# Designing a small binder for SecB

Our target was SecB, the bacterial chaperone that keeps newly made proteins unfolded on their way to export. The site was a beta strand of SecB, the loop that follows it, and a neighboring helix.

The target sequence was: MSDQGFAGNPGGNGHSNGNGDGADPQAPRVQVVAQFVRDLSFENPGAPGNAPGRPQIDFGVDLQAKRLEGEHYEVELKLRVSAKVEEKPMFLLELVYAGLFLIQNVPEDVIQRVLLIDGPHLLFPFARRIVADAVRDGGMPPLMIEPIDFAGLYRAKQLELQQQQASGQTVV

We began with this 77-residue minibinder: EKVSIKLSEGPADVDPEVLQRFLRIALLLLRRFGEDAEVSVQFTKEKDEDDGDEYYHLRITIRSKGRESRIRLRFRQ

Predicted starting complex, target first:
């Protein structure tokens, strides 16, 4: 993306859209403005006796999104990795990886899906690399966390809300 | 590329291998910024009240272009 931006190539208008022939300022746009580590915590208590067993990995994911000024939004991808060998802690890693997004000409309900599905999906490969690098540089075996189904997480939440509405249930 | 590191306080008897591991992680994160950054480093040794063991703590704050990152590393001596 060196000098054209996301406006696309307006070419000779071979497509059926005769809508002005230039970049459409009303077209939907989602742009990653910046990414950065907001918080990284790594704890290695040092397994007593150098236990050589295969580590058990407990992995947690949490997402947070909020609107900033104007058409800017922030997504935080929160990852937690806890490793144990024979019930003794080997390491604990927590990462908050943030992305700043510019979202234009997108309906409000679609923005939520962008922030909770597409945003985390874009951030995850970078966050995964940081986790792997931190674990390796901390002297531990290589760790590659598995891909996360953000769309599935979003759908499960929406189904839960829909079932509450269909049942007429009042949340206590 | 300009990086300045200030230690506000540091343990007198740190194991060099421990320090090297901390610095590697810090350098990894600094390279991701890829530009001038102000780096503040606090390296301490603290006793955990729950288990009575001493731990090294490295706290790094990186500021670049109005953003702030915090890195906290903790491991047993």
């Amino acid at each position: 993306m060196s000098d054209q931006g996301f406006a696309g190539n307006p070419g000779g208008n071979g497509h059926s859209n005769g809508n002005g022939d230039g970049a459409d300022p009303q077209a939907p746009r989602v742009q990653v403005v910046a990414q950065f580590v907001r918080d990284l915590s790594f704890e290695n208590p040092g397994a007593p006796g150098n236990a050589p067993g295969r580590p058990q990995i407990d992995f947690g994911v949490d997402l947070q999104a909020k609107r900033l000024e104007g058409e800017h939004y922030e997504v935080e991808l929160k990852l937690r990795v806890s490793a144990k060998v024979e019930e003794k802690p080997m390491f604990l890693l927590e990462l908050v990886y943030a992305g700043l997004f510019l979202i234009q000409n997108v309906p409000e309900d679609v923005i939520q899906r962008v922030l909770l599905i597409d945003g985390p999906h874009l951030l995850f490969p970078f966050a995964r690399r940081i986790v792997a690098d931190a674990v390796r540089d901390g002297g531990m075996p290589p760790l590659m966390i598995e891909p996360i189904d953000f769309a599935g997480l979003y759908r499960a939440k929406q189904l839960e809300l829909q079932q509450q509405q269909a049942s007429g249930q009042t949340v206590v | 590329e300009k990086v300045s590191i200030k230690l506000s306080e540091g343990p007198a008897d740190v194991d060099p291998e421990v320090l090297q591991r901390f610095l590697r992680i810090a350098l990894l994160l600094l390279r991701r910024f890829g530009e001038d950054a102000e780096v503040s480093v606090q390296f301490t040794k603290e006793k955990d009240e729950d288990d009575g063991d001493e731990y090294y703590h490295l706290r790094i704050t990186i500021r670049s272009k109005g953003r702030e990152s915090r890195i906290r590393l903790r491991f047993r001596q």

Every structure and binding effect you will meet here was computed, and none was measured.

In the starting model, the binder's third strand ran alongside the target's, with binder R70, R72 and R74 making backbone hydrogen bonds to target R38, L40, F42 and N44. The binder's first helix rested against target V37 and D137. A script chose the mutations and applied them to the best design so far, which I will call the parent. All mutations were in the binder.

## The paired strands and their surroundings

The first variant combined L28A, R67N and F75L. In the parent, helix residue L28 grazed target D133, while on the third strand R67 lay against target F36 and F75 brushed target N44. The combination was predicted to weaken binding, and we kept the parent. The complex had no reliable placement, so I cannot show you new contacts. All three side chains got smaller, which may have cost packing, but we cannot blame any one of them.

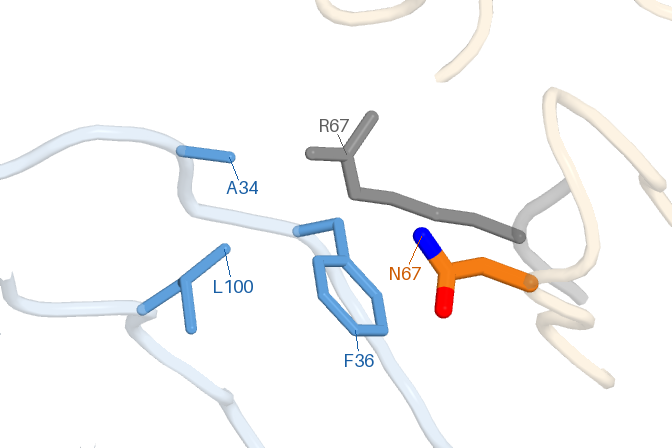
R67N is shown near target A34, F36 and L100, with the old side chain gray, the new one orange and the target's residues blue. Throughout, dashed lines are the polar contacts of just the one model drawn; the discussion ignores those that don't recur across predictions.

Next came V14A and L73F. V14 sat in a loop without lasting target contact, and L73, on the third strand, packed against target F42. This pair was predicted to strengthen binding and became the parent. A14 still touched nothing on the target, but F73 kept F42 and also reached target A134. The larger ring probably filled the space between the target's strand and helix better, although it was never tested alone.

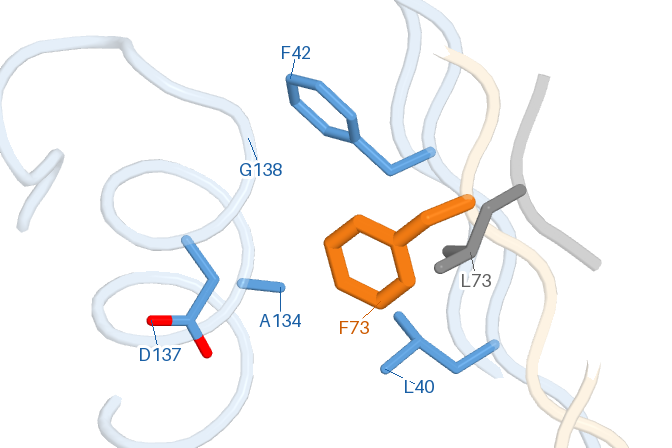
L73F is shown with target L40, F42, A134, D137 and G138.

Then we had R24K, R70E and I71F. Helix residue R24 formed a salt bridge with target D137, R70 paired its backbone with target R38 and L40, and I71 leaned on L40. Predicted binding hardly moved, so the parent stayed. K24 lost the bridge, and E70 kept the backbone bonds while putting a negative charge near target D39. Meanwhile F71 covered target V37 as well as L40, and binder F33 met target I130. Extra packing may have offset poorer electrostatics.

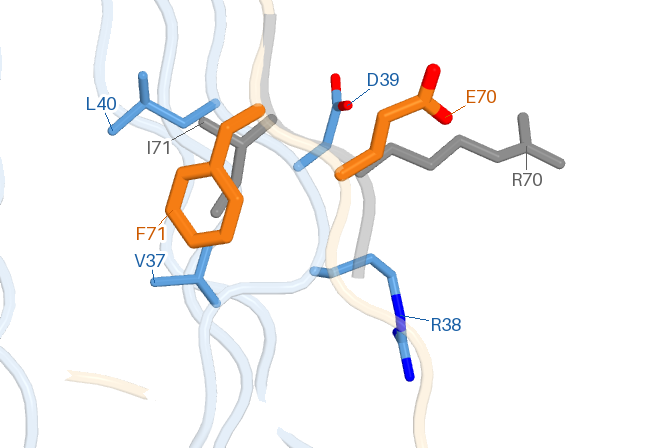
R70E and I71F are shown beside target V37, R38, D39 and L40.

Staying on that strand, consider I71M with R74E. I71 packed against target L40, and R74 lay on target E43 while its backbone bonded to F42 and N44. Here the prediction was for weaker binding, and the variant was dropped. No pose could be trusted. Glutamate beside target E43 would plausibly be repelled, and flexible methionine favors a strand less than branched isoleucine does, so either could have contributed.

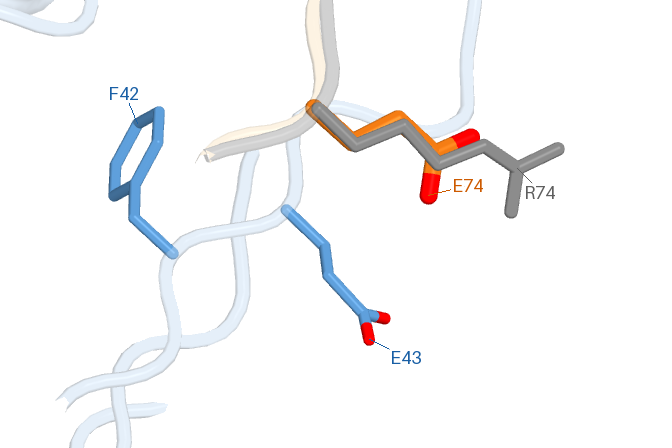
R74E is shown next to target F42 and E43.

V3I and D53K changed a loop residue and a second-strand residue, neither in steady contact with SecB. Binding was predicted to stay about the same, and we retained the parent. Neither new side chain engaged the target, which probably explains the indifference. Elsewhere, binder R32 picked up packing against target F126, to no evident benefit.

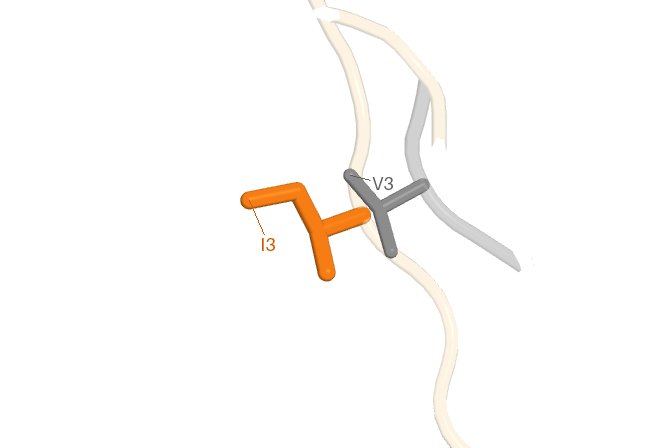
V3I is shown, with no target residue near enough to draw.

R67Y and R74H replaced two arginines on the third strand. R67 rested on target F36, while R74 rested on target E43 and shared backbone bonds with F42 and N44. These mutations were predicted to weaken binding and were not kept. Yet Y67 and H74 preserved all those interactions, so the contacts do not explain the loss. One possibility is that mostly neutral histidine complements the acidic E43 less well than arginine.

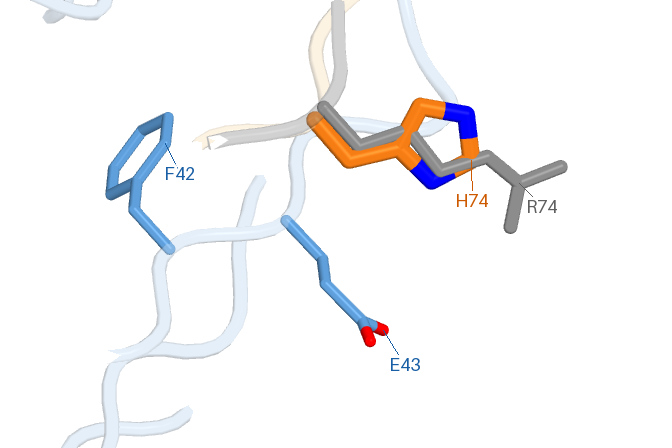
R74H is shown alongside target F42 and E43.

## Around the target's loop

The next variant carried L23E, L28N and R76G. On the helix, L23 had no lasting target contact and L28 only skimmed target D133. At the end of the third strand, R76 packed against target P45. Stronger binding was predicted, and all three mutations passed into the new parent. E23 stayed out of the interface, N28 lightly touched target D137, and G76 made a backbone hydrogen bond with target N44. Glycine's freedom may have let the strand pairing extend toward the loop, though the three mutations share the credit.

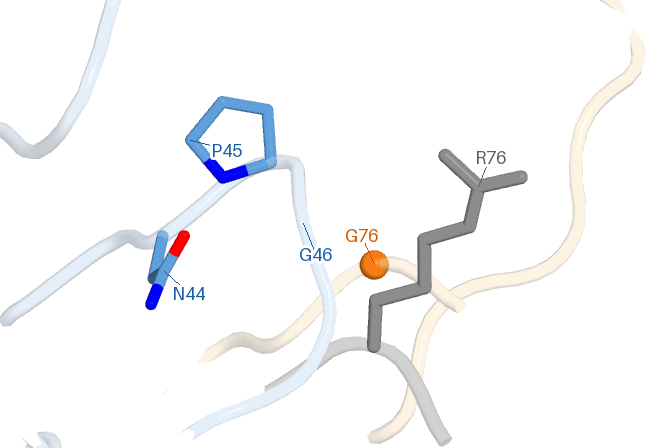
R76G is shown with target N44, P45 and G46.

Now take R21Y, E68D and S69A. Helix residue R21 packed on target P48 and hydrogen-bonded to the backbone of target D137. E68 brushed target F36, V37 and R38, and S69 bonded to the backbone of V37. This variant was predicted to weaken binding greatly, and we discarded it. The binder shifted its pose: Y21 landed on target I117 and L153, D68 lost contact, and A69 grazed target P55, I57 and L143. Binder F73 also left target D137. Removing the serine hydroxyl may have released an anchor, but with the whole binder displaced, individual effects were obscured.

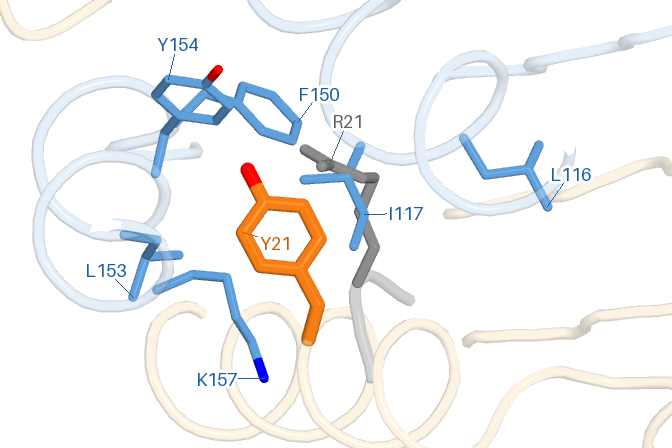
R21Y is shown with the old binder laid onto the new pose, near target L116, I117, F150, L153, Y154 and K157.

R21F came with D53I. Again, R21 lay on target P48 and bonded to the backbone of target D137, while D53 had no steady partner on SecB. The pair was predicted to strengthen binding greatly and became the parent. F21 packed against target P48 and G138, and I53 just reached target P45. Elsewhere, binder R32 gained a salt bridge to target D137, and binder F33 settled on target I130.

A flat ring suits proline and glycine, which offer exposed, largely nonpolar surfaces, so F21 is a plausible contributor. But I53 may have helped too. Notice also that the similar tyrosine fared very differently, and we cannot tell whether its hydroxyl or its companion mutations were responsible.

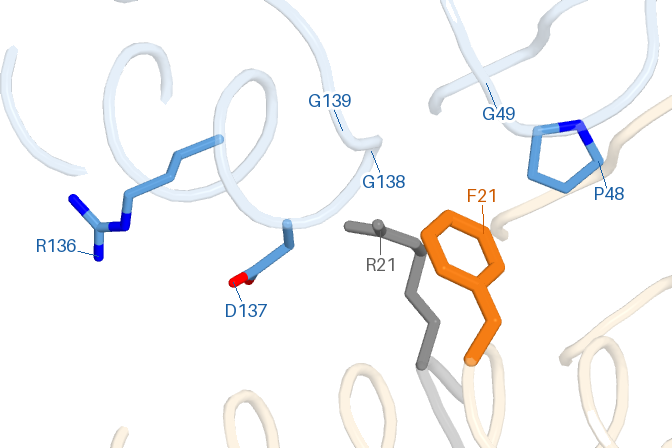
R21F is shown among target P48, G49 and R136 through G139.

## The facing helices and the binder's periphery

We turn to K2R and L29Q. K2 was a loop residue with no regular target contact, and helix residue L29 by now barely reached target D137. The prediction showed essentially unchanged binding, so the parent stood. R2 remained uninvolved, while Q29 hydrogen-bonded to D137. Binder N28 gained packing on D137 and binder R32 on target I130, but R32 lost its D137 salt bridge and its packing on target D133. Binder F21 also left target G138. It looked like an even trade.

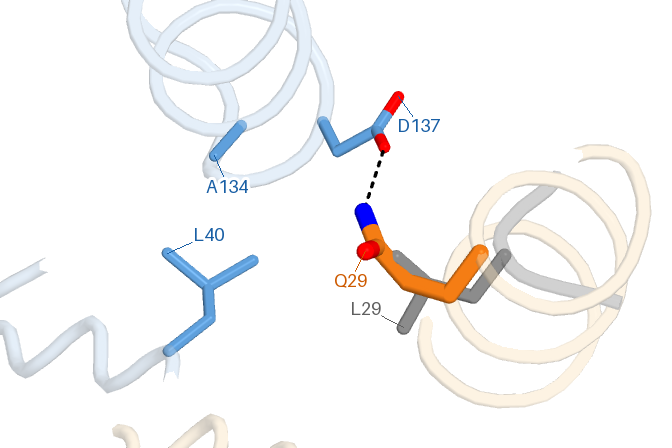
L29Q is shown with target L40, A134 and D137.

L29Q was also paired with S64W, combining that light touch on target D137 with a second-strand position that lacked steady contact. Again, no real change in binding was predicted, and neither mutation was kept. W64 found no partner. Q29 bonded to D137, and binder N28 and R32 rearranged as before, while binder F33 lost target V37. Seeing this twice suggests that glutamine competed with R32 for the same aspartate, so a new hydrogen bond need not be a net gain.

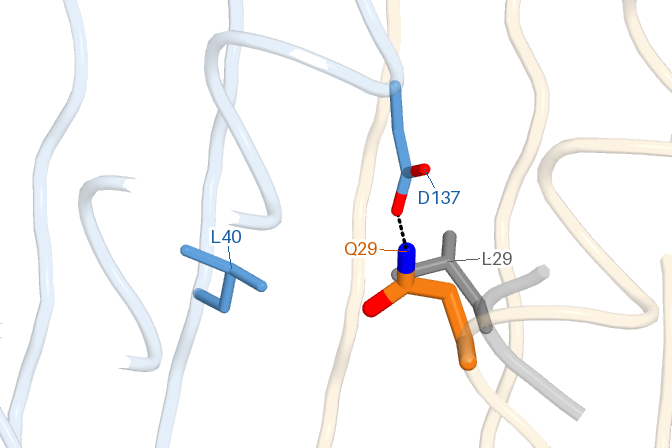
L29Q is shown beside target L40 and D137.

Another variant brought together I25D, F73V and R74K. Helix residue I25 packed on target D137, and F73 on target F42, A134 and D137. R74 had its backbone bonds to target F42 and N44, plus packing and a salt bridge with target E43. A large weakening of binding was predicted, and the parent remained. D25 put a negative charge beside D137, and V73 barely reached F42. Nearby helix contacts were reshuffled, with binder N28 losing a hydrogen bond to D137. Because K74 preserved the arginine's interactions, charge repulsion at 25 and lost bulk at 73 are the likelier causes.

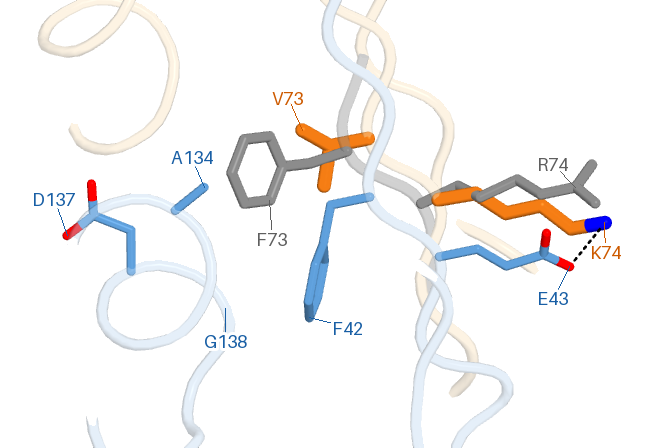
R74K and F73V are shown with target F42, E43, A134, D137 and G138.

Then came R32L with Q42V. On the helix, R32 packed against target D133 and formed salt bridges with both D133 and D137. Binder Q42, on the first strand, had no lasting target contact. Binding was predicted to weaken sharply, so we set the variant aside. Neither new residue held on to SecB. Binder F33 also lost target V37 and I130, and binder Y55 lost target P45. Leucine cannot pair with aspartates, and losing those bridges may have loosened the wider interface.

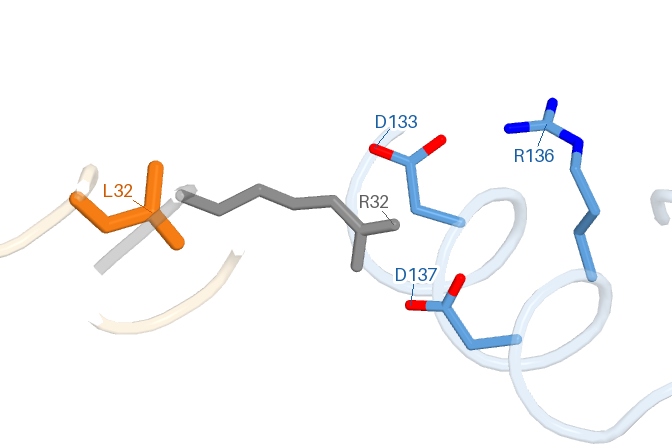
R32L is shown facing target D133, R136 and D137.

R32L was tried with S40D as well, replacing the same salt-bridging arginine and another first-strand residue without steady contact. This too was predicted to weaken binding substantially, and was not carried forward. L32 merely grazed target V37 and I130, and binder D40 made no lasting contact. Binder F21 lost target G138, and binder F33 lost I130. Two large losses with different partners outside the interface point strongly to R32L as the cause.

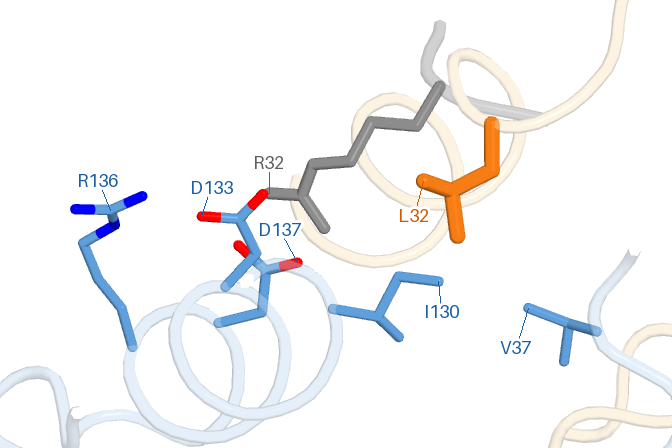
R32L is shown with target V37, I130, D133, R136 and D137.

I5L and V18I altered a loop residue and a helix residue, neither of which steadily touched SecB. They left predicted binding about where it was, and the parent was retained. The replacements also stayed clear of the target, as one might expect of conservative swaps outside the interface.

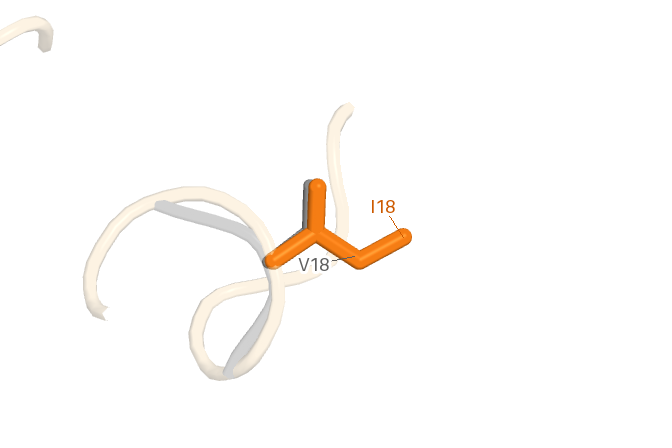
V18I is shown, with no target residue close enough to include.

## The whole interface

The best design overall was the variant that introduced R21F and D53I, having inherited V14A, L23E, L28N, L73F and R76G. It was predicted to bind far more strongly than the starting design, with a confidently modelled interface.

Its sequence was: EKVSIKLSEGPADADPEVLQFFERIALNLLRRFGEDAEVSVQFTKEKDEDDGIEYYHLRITIRSKGRESRIRFRFGQ

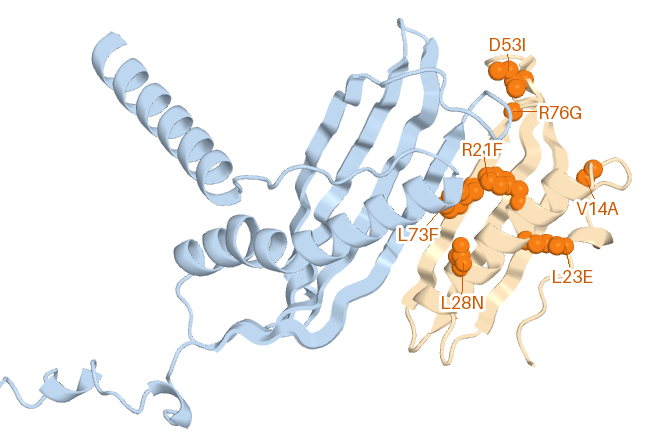
The final complex is shown with the target pale blue, the binder pale orange, and side chains that differ from the start as orange spheres.

So what did SecB want? The predictions favored a strand paired along its own, with backbone bonds from binder R70, R72, R74 and G76 spanning target R38 to G46. Binder S69 bonded to the backbone of target V37, and binder R67 covered target F36.

They also favored nonpolar packing beside that strand. Binder F73 lay between target F42 and A134, F21 against target P48 and G138, and F75 against target F42, N44, P48 and G138. Binder I71, F33 and Y55 covered target L40, I130 and P45, respectively.

On the acidic side, the best-supported preference was arginine at binder position 32, bridging target D133 and D137. Binder N28 and I25 offered D137 a hydrogen bond and uncharged packing, and a positive side chain at binder 74 suited target E43.

Remembering that mutations always came in groups, the predictions argued against replacing R32 with a nonpolar residue, putting acids at binder 25 or 74, shrinking the rings at 73 or 75, or removing the hydroxyl at 69. They favored a binder that kept its strand paired, filled the adjacent surface with aromatic rings, and met the target's acids with positive charge.